Q: The target is a bacterial DUF4440 domain-containing protein: MIEEERIREAERARLRALVSADIVTAQRHHAPDFQLITPIGVVLSREQYLGAIAARQLRYLSWEPEEIAVRAYGSAAVIRYRSQLEVIFGGHHVPLSGYWHTDSYEYQDDRWVAVWSQATAVNREFG

The starting nanobody is: DVQLVESGGGLVQPGGSLRLSCAASESISGIEFLAWYRQGPGEQRELVAVISLSGLPIYADSVKGRFTISRDNAKNMVYLLMSNLRPEDTAVYYCNRSENYPWGQGTQVTVSS

The predicted pose of the binder on its target:
């Protein structure tokens, strides 16, 4: 229970750092071998992901998580939550939309860090 | 605390080239991202280029193909090679690790015909 709340707080702090483009803080929340799977299936390393934010090629305008579910097993955990988020990517504005997020976490160097992150868009129009 | 000092600016004609240097007071081997920014007269400071610790560069659209960012971790230096300069590149150029860190004095680049 206390450890689960630490993991929830790690995710909230990770999102705040990403939205504020605080790259030094954001780096501390991601494992060196972190990978992001974007909603269109592109894989980004930590370097590519945080580099894109540092270069203002990827800008989160807002990222608001709902209740964060946690499953923790020793030094590993998986979280899942819905969010509303708004992002500009490559000059293209993706308007505020809903997403499901699944992230894996590991306890490394006295802190919980994200290892894999994947998002799936909710209620998209197709066609 | 790492201090970053910019140099290499100057007056150049359109189409010319300059190389900017950023000297760090301490090792940059622990700094994942270093960047060049610029601020033109009456404008907000804007990002120009970012370079990762491994040397992966990312450029603003306005400078792609004309500017090259590099870093030498052994010498604690970051560089910006600017080619095919235009009047709109006129600005004070700053080196920093992020916008949340104190800014140096910058180095003035003036491109005029």
């Amino acid at each position: 229970m206390i450890e689960e709340e630490r993991i929830r707080e790690a995710e909230r702090a990770r999102l705040r750092a990403l939205v504020s483009a605080d790259i030094v803080t954001a780096q501390r929340h991601h494992a060196p071998d972190f990978q992001l799977i974007t909603p269109i299936g592109v894989v980004l390393s930590r370097e590519q992901y945080l580099g894109a934010i540092a270069a203002r090629q990827l800008r989160y305008l807002s990222w608001e998580p709902e209740e964060i579910a946690v499953r923790a097993y020793g030094s590993a955990a998986v979280i899942r939550y819905r969010s509303q988020l708004e992002v500009i990517f490559g000059g293209h504005h993706v308007p505020l939309s809903g997403y499901w997020h699944t992230d894996s976490y590991e306890y490394q160097d006295d802190r919980w860090v994200a290892v894999w992150s994947q998002a799936t868009a909710v209620n998209r129009e197709f066609g | 605390d790492v201090q970053l000092v910019e140099s290499g600016g100057g007056l150049v004609q359109p189409g010319g080239s300059l190389r900017l240097s950023c000297a760090a007071s301490e090792s940059i081997s622990g700094i994942e991202f270093l960047a060049w920014y610029r601020q033109g007269p009456g404008e907000q400071r804007e990002l120009v280029a970012v370079i990762s610790l491994s040397g992966l560069p990312i450029y603003a659209d306005s400078v792609k193909g004309r500017f090259t960012i590099s870093r030498d971790n052994a010498k604690n230096m970051v560089y910006l090679l600017m080619s095919n300069l235009r009047p709109e590149d006129t600005a004070v150029y700053y080196c920093n690790r992020s916008e949340n860190y104190p800014w140096g004095q910058g180095t003035q680049v003036t491109v005029s015909s």

A: None of these binders has been made or tested; structures and outcomes alike are predictions.

Q: Does binding rise after S52N, in the binder's CDR2, numbering sequentially along the chain?

A: No, predicted binding falls. In the parent, the best design so far, S52 hydrogen-bonds to the target's E47 and rests against it. The candidate has no reliable pose, but asparagine may be too long to reproduce that arrangement.

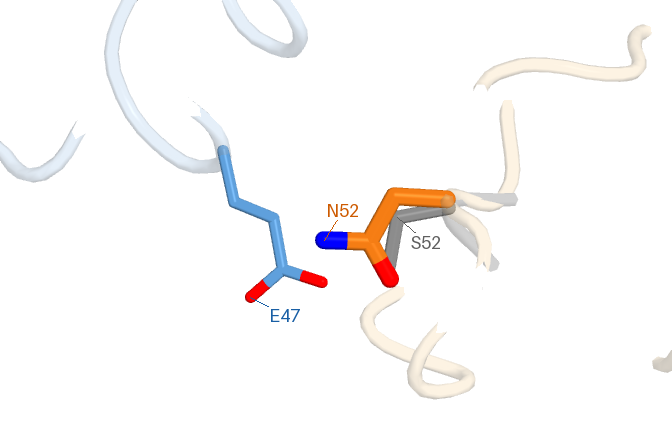
S52N is overlaid on the parent's pose near target E47, with the old side chain gray, the new one orange and target residues blue. Only one of the repeated predictions is pictured each time, with dashes for its possible hydrogen bonds; the text counts only contacts that most of the models share.

Q: Does S52T leave binding better or worse than the parent's?

A: Worse, by prediction. Threonine keeps a hydroxyl to offer target E47, so its extra methyl group may be the obstacle, though its placement is uncertain.

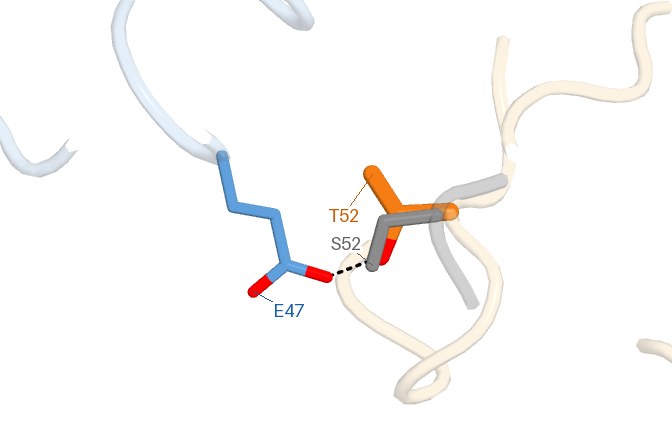
S52T is shown beside target E47.

Q: What is your call on S54Y: keep, cut or indifferent?

A: Cut; modelled binding worsens. The binder's S54, also in CDR2, makes its own hydrogen bond to target E47. Tyrosine's contacts are unresolved, but its hydroxyl sits much farther from the backbone and could overshoot the carboxylate.

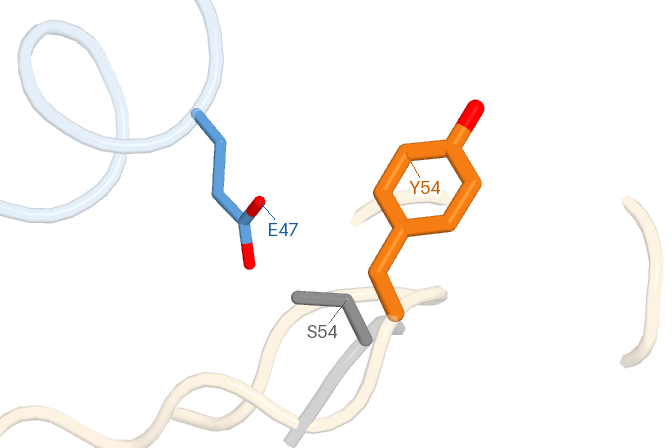
S54Y is shown beside target E47.

Q: Does binding increase with I58V?

A: No, it is predicted to drop. The parent's I58, in CDR2, lies against target G51, A55 and Q57. No dependable pose emerges for valine, which is a carbon smaller and may cover that patch less fully.

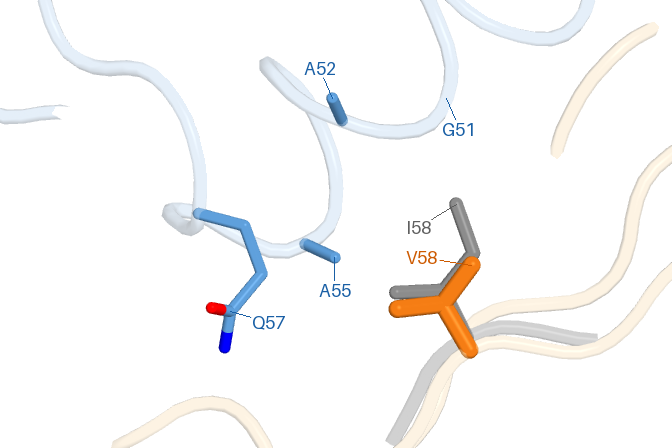
I58V appears with target G51, A52, A55 and Q57.

Q: Is S52V better or worse than the parent?

A: Worse, as computed. Valine has no hydroxyl to donate a hydrogen bond to target E47. It also branches like threonine, so crowding could contribute, although the candidate's geometry is unclear.

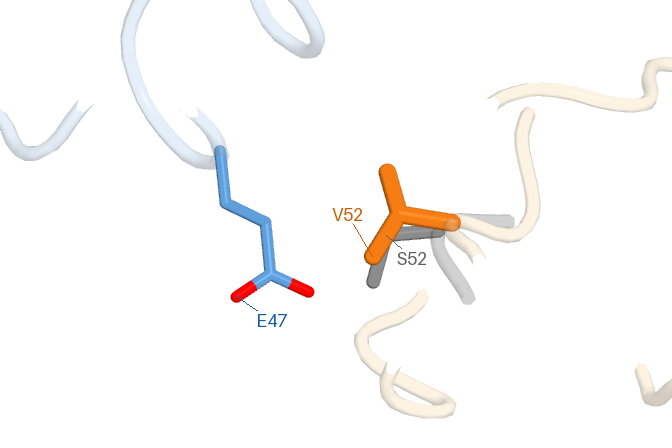
S52V appears with target E47.

Q: Keep, cut or indifferent on F33M?

A: Cut; expected binding weakens. In CDR1, F33 touches target I23, E47, L50 and G51. Methionine is also hydrophobic, but its flexible chain may fill this site less firmly than the ring. There is no trustworthy pose to confirm that.

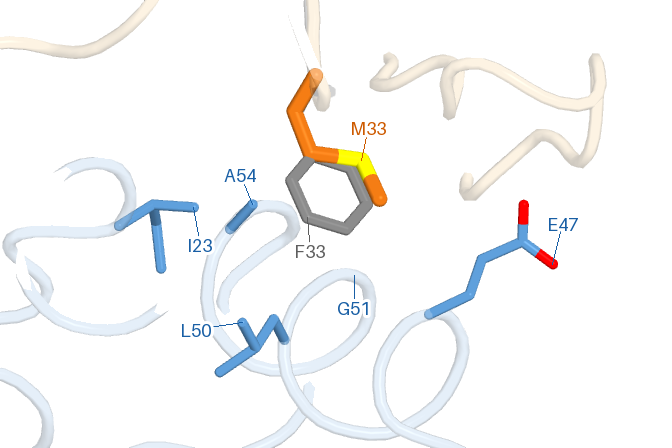
F33M is overlaid on the parent's pose among target I23, E47, L50, G51 and A54.

Q: Does I58E raise binding?

A: No, it lowers predicted binding. The swap puts a charge where isoleucine covers target G51 and A55. The new contacts are uncertain, but neither residue has a side chain that could repay a carboxylate for shedding its water.

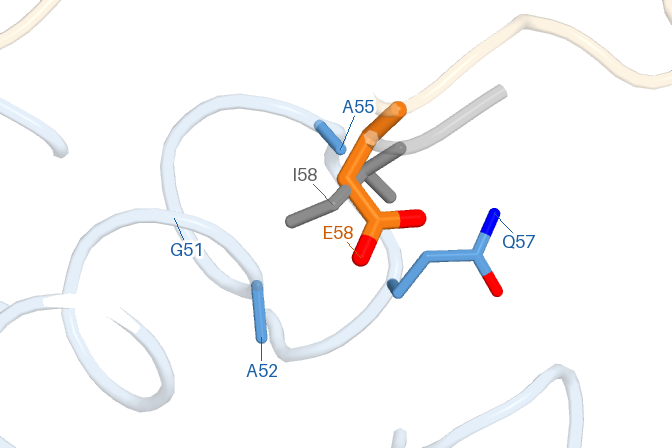
I58E is drawn with target G51, A52, A55 and Q57.

Q: Does S52H come out better or worse?

A: Worse, in the prediction, and without a settled pose. Histidine's ring is much bulkier than serine. Together, the swaps here suggest that the approach to target E47 needs both small size and a well-placed hydroxyl.

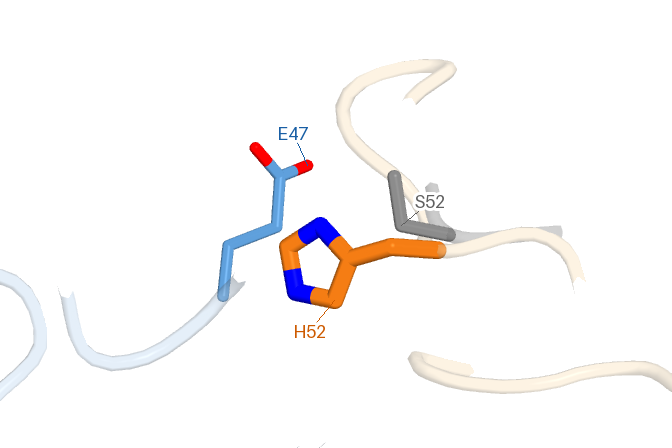
S52H is overlaid on the parent's pose beside target E47.

Q: What is the call on L56N?

A: Keep; predicted binding improves, and this candidate becomes the parent. In CDR2, leucine merely leans on target E47, whereas asparagine hydrogen-bonds to it. An amide plausibly suits that charged neighbor better than a hydrocarbon does. Elsewhere, binder N100 gains a hydrogen bond to target D22, while binder Y59 loses its backbone hydrogen bond to target Q57, so the benefit may not be wholly local.

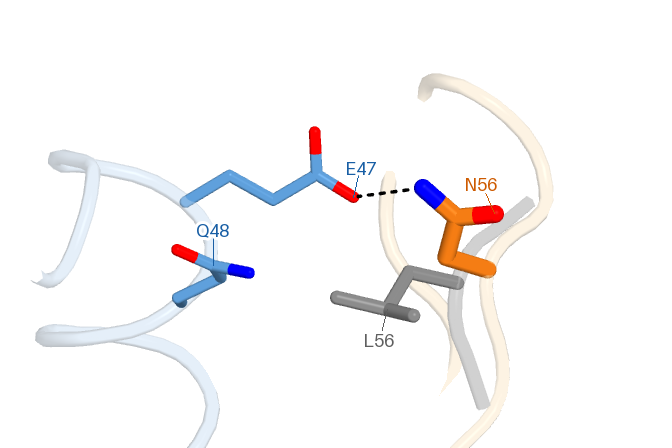
L56N is shown with target E47 and Q48.

Q: Does binding rise when I58N is added to that parent?

A: No, computed binding falls steeply. Here I58 sits against target G51 and A55, and the asparagine candidate cannot be placed with confidence. With valine and glutamate also losing, the position seems to need nonpolar bulk.

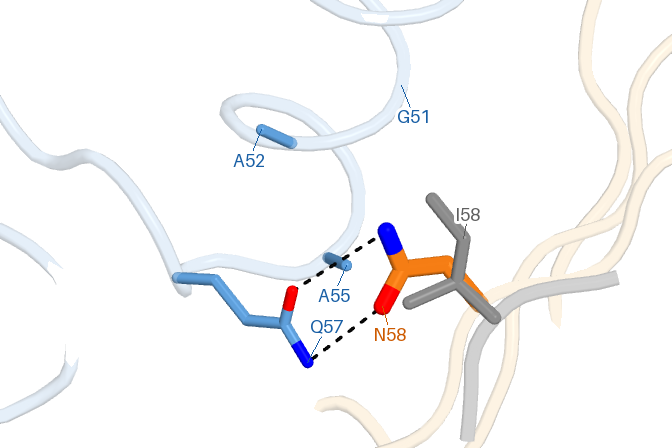
I58N is shown with target G51, A52, A55 and Q57.

Q: Does F33I leave binding better or worse?

A: Far better, by prediction, so it joins L56N in the parent. Isoleucine retains the ring's contacts with target I23, L50 and G51 but no longer touches E47. Nearby, binder G30 and E32 gain backbone hydrogen bonds to target Q27, and E32 gains a salt bridge with target R46. A compact, branched side chain may let CDR1 settle closer while holding the hydrophobic patch more firmly than flexible methionine could.

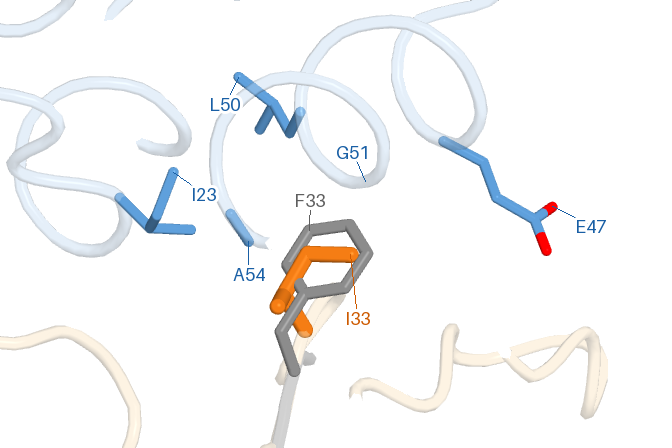
F33I is drawn among target I23, E47, L50, G51 and A54.

Q: Keep, cut or indifferent on S98G?

A: Cut; modelled binding worsens sharply. The parent's S98, in CDR3, rests on target I23. Glycine removes the side chain and may loosen the loop, though the candidate's structure is too uncertain to tell which matters.

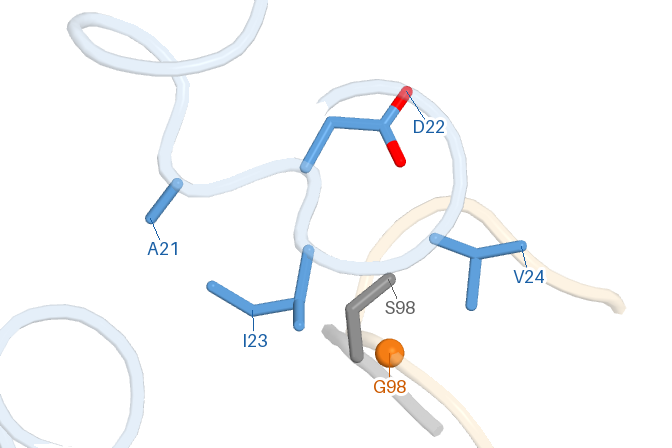
S98G appears with target A21, D22, I23 and V24.

Q: Does binding go up with G30N?

A: No, it stays about level in the prediction, and the parent keeps G30. Both residues make a backbone hydrogen bond from CDR1 to target Q27, which may be why the added side chain matters little.

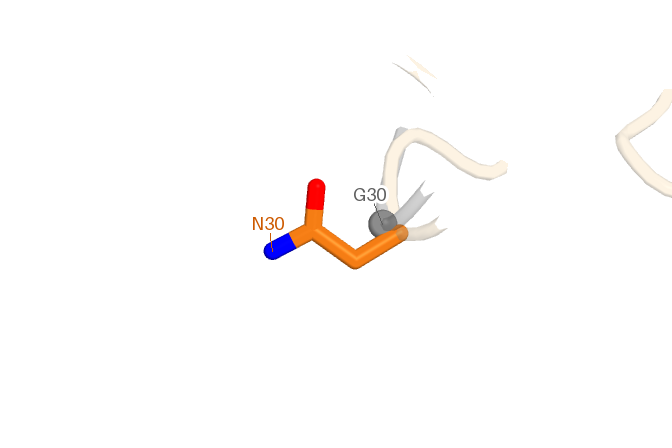
G30N is shown with no target residue near enough to draw.

Q: Is S98D better or worse than the parent?

A: Much worse, as modelled, with no reliable pose. Aspartate would bring a charge to serine's spot against nonpolar target I23, and target D22 might repel it. Given the glycine result, a small, neutral side chain seems to fit here.

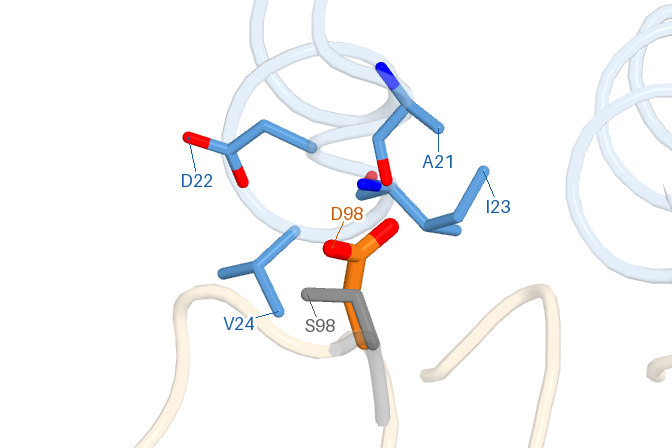
S98D is overlaid on the parent's pose near target A21, D22, I23 and V24.

Q: What is your call on V50L?

A: Cut; expected binding drops heavily. In CDR2, V50 meets A54 and A55 on a target helix. Leucine is hydrophobic too but reaches farther, so it may crowd a snug fit. Its actual contacts remain unresolved.

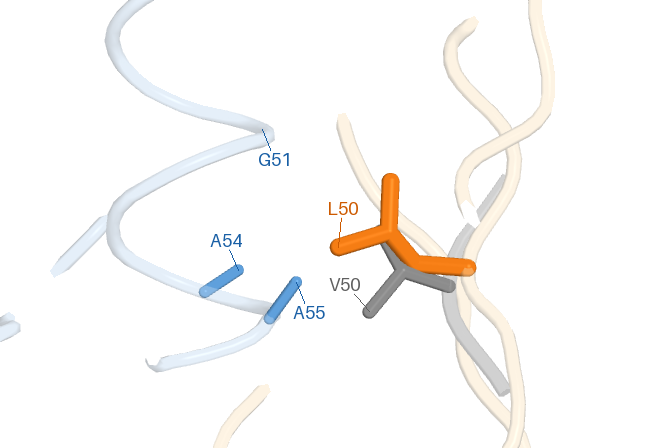
V50L is drawn with target G51, A54 and A55.

Q: Does binding rise after E32Q?

A: No, predicted binding falls a long way. The binder's E32 lies near the like charge of target E47, but it also forms a salt bridge with target R46 and a backbone hydrogen bond to Q27. Neutral glutamine would remove both the repulsion and the salt bridge. The bridge seems to matter more, though no firm pose supports that inference.

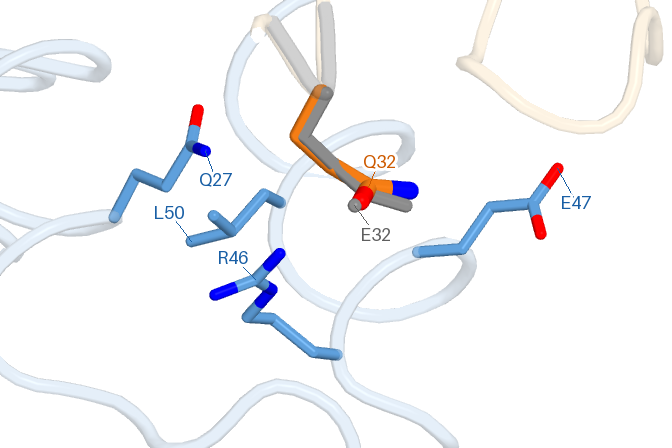
E32Q is overlaid on the parent's pose among target Q27, R46, E47 and L50.

Q: Which design is best overall?

A: F33I/L56N is predicted to bind far better than the starting nanobody, with moderate confidence in its interface. Its sequence is: DVQLVESGGGLVQPGGSLRLSCAASESISGIEILAWYRQGPGEQRELVAVISLSGNPIYADSVKGRFTISRDNAKNMVYLLMSNLRPEDTAVYYCNRSENYPWGQGTQVTVSS

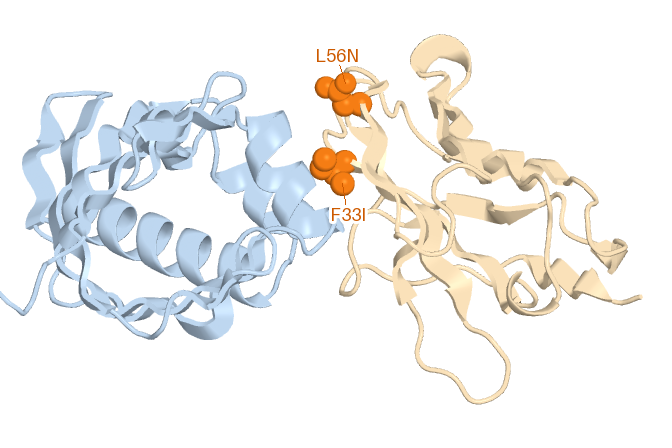
The whole complex shows the target in pale blue and the binder in pale orange, with the F33I/L56N side chains as orange spheres.

Q: What does this target want from a binder?

A: The predictions favor closely sized hydrophobic side chains against its helices: binder I33 on target I23, L50 and G51, binder V50 on A54 and A55, and binder I58 on A55 and the nearby loop residue Q57.

Around target E47, they favor small hydrogen-bond donors, namely binder S52 and S54. Asparagine is preferred to leucine at binder position 56, although its hydrogen bond to E47 does not appear in the final model. They also favor a negative charge at binder position 32 to pair with target R46, and serine at 98 against target I23. Binder G30 reaches target Q27 through a backbone hydrogen bond and tolerates asparagine.

The binder's CDR3 also pairs E99 with target R56, N100 with D22, and R97 and Y101 with V24, while framework L47 touches target A55, but no swap tests those contacts.

The predictions argue against larger residues at binder positions 50, 52 and 54, smaller or polar ones at 58, methionine at 33, glycine or aspartate at 98, and neutralizing E32.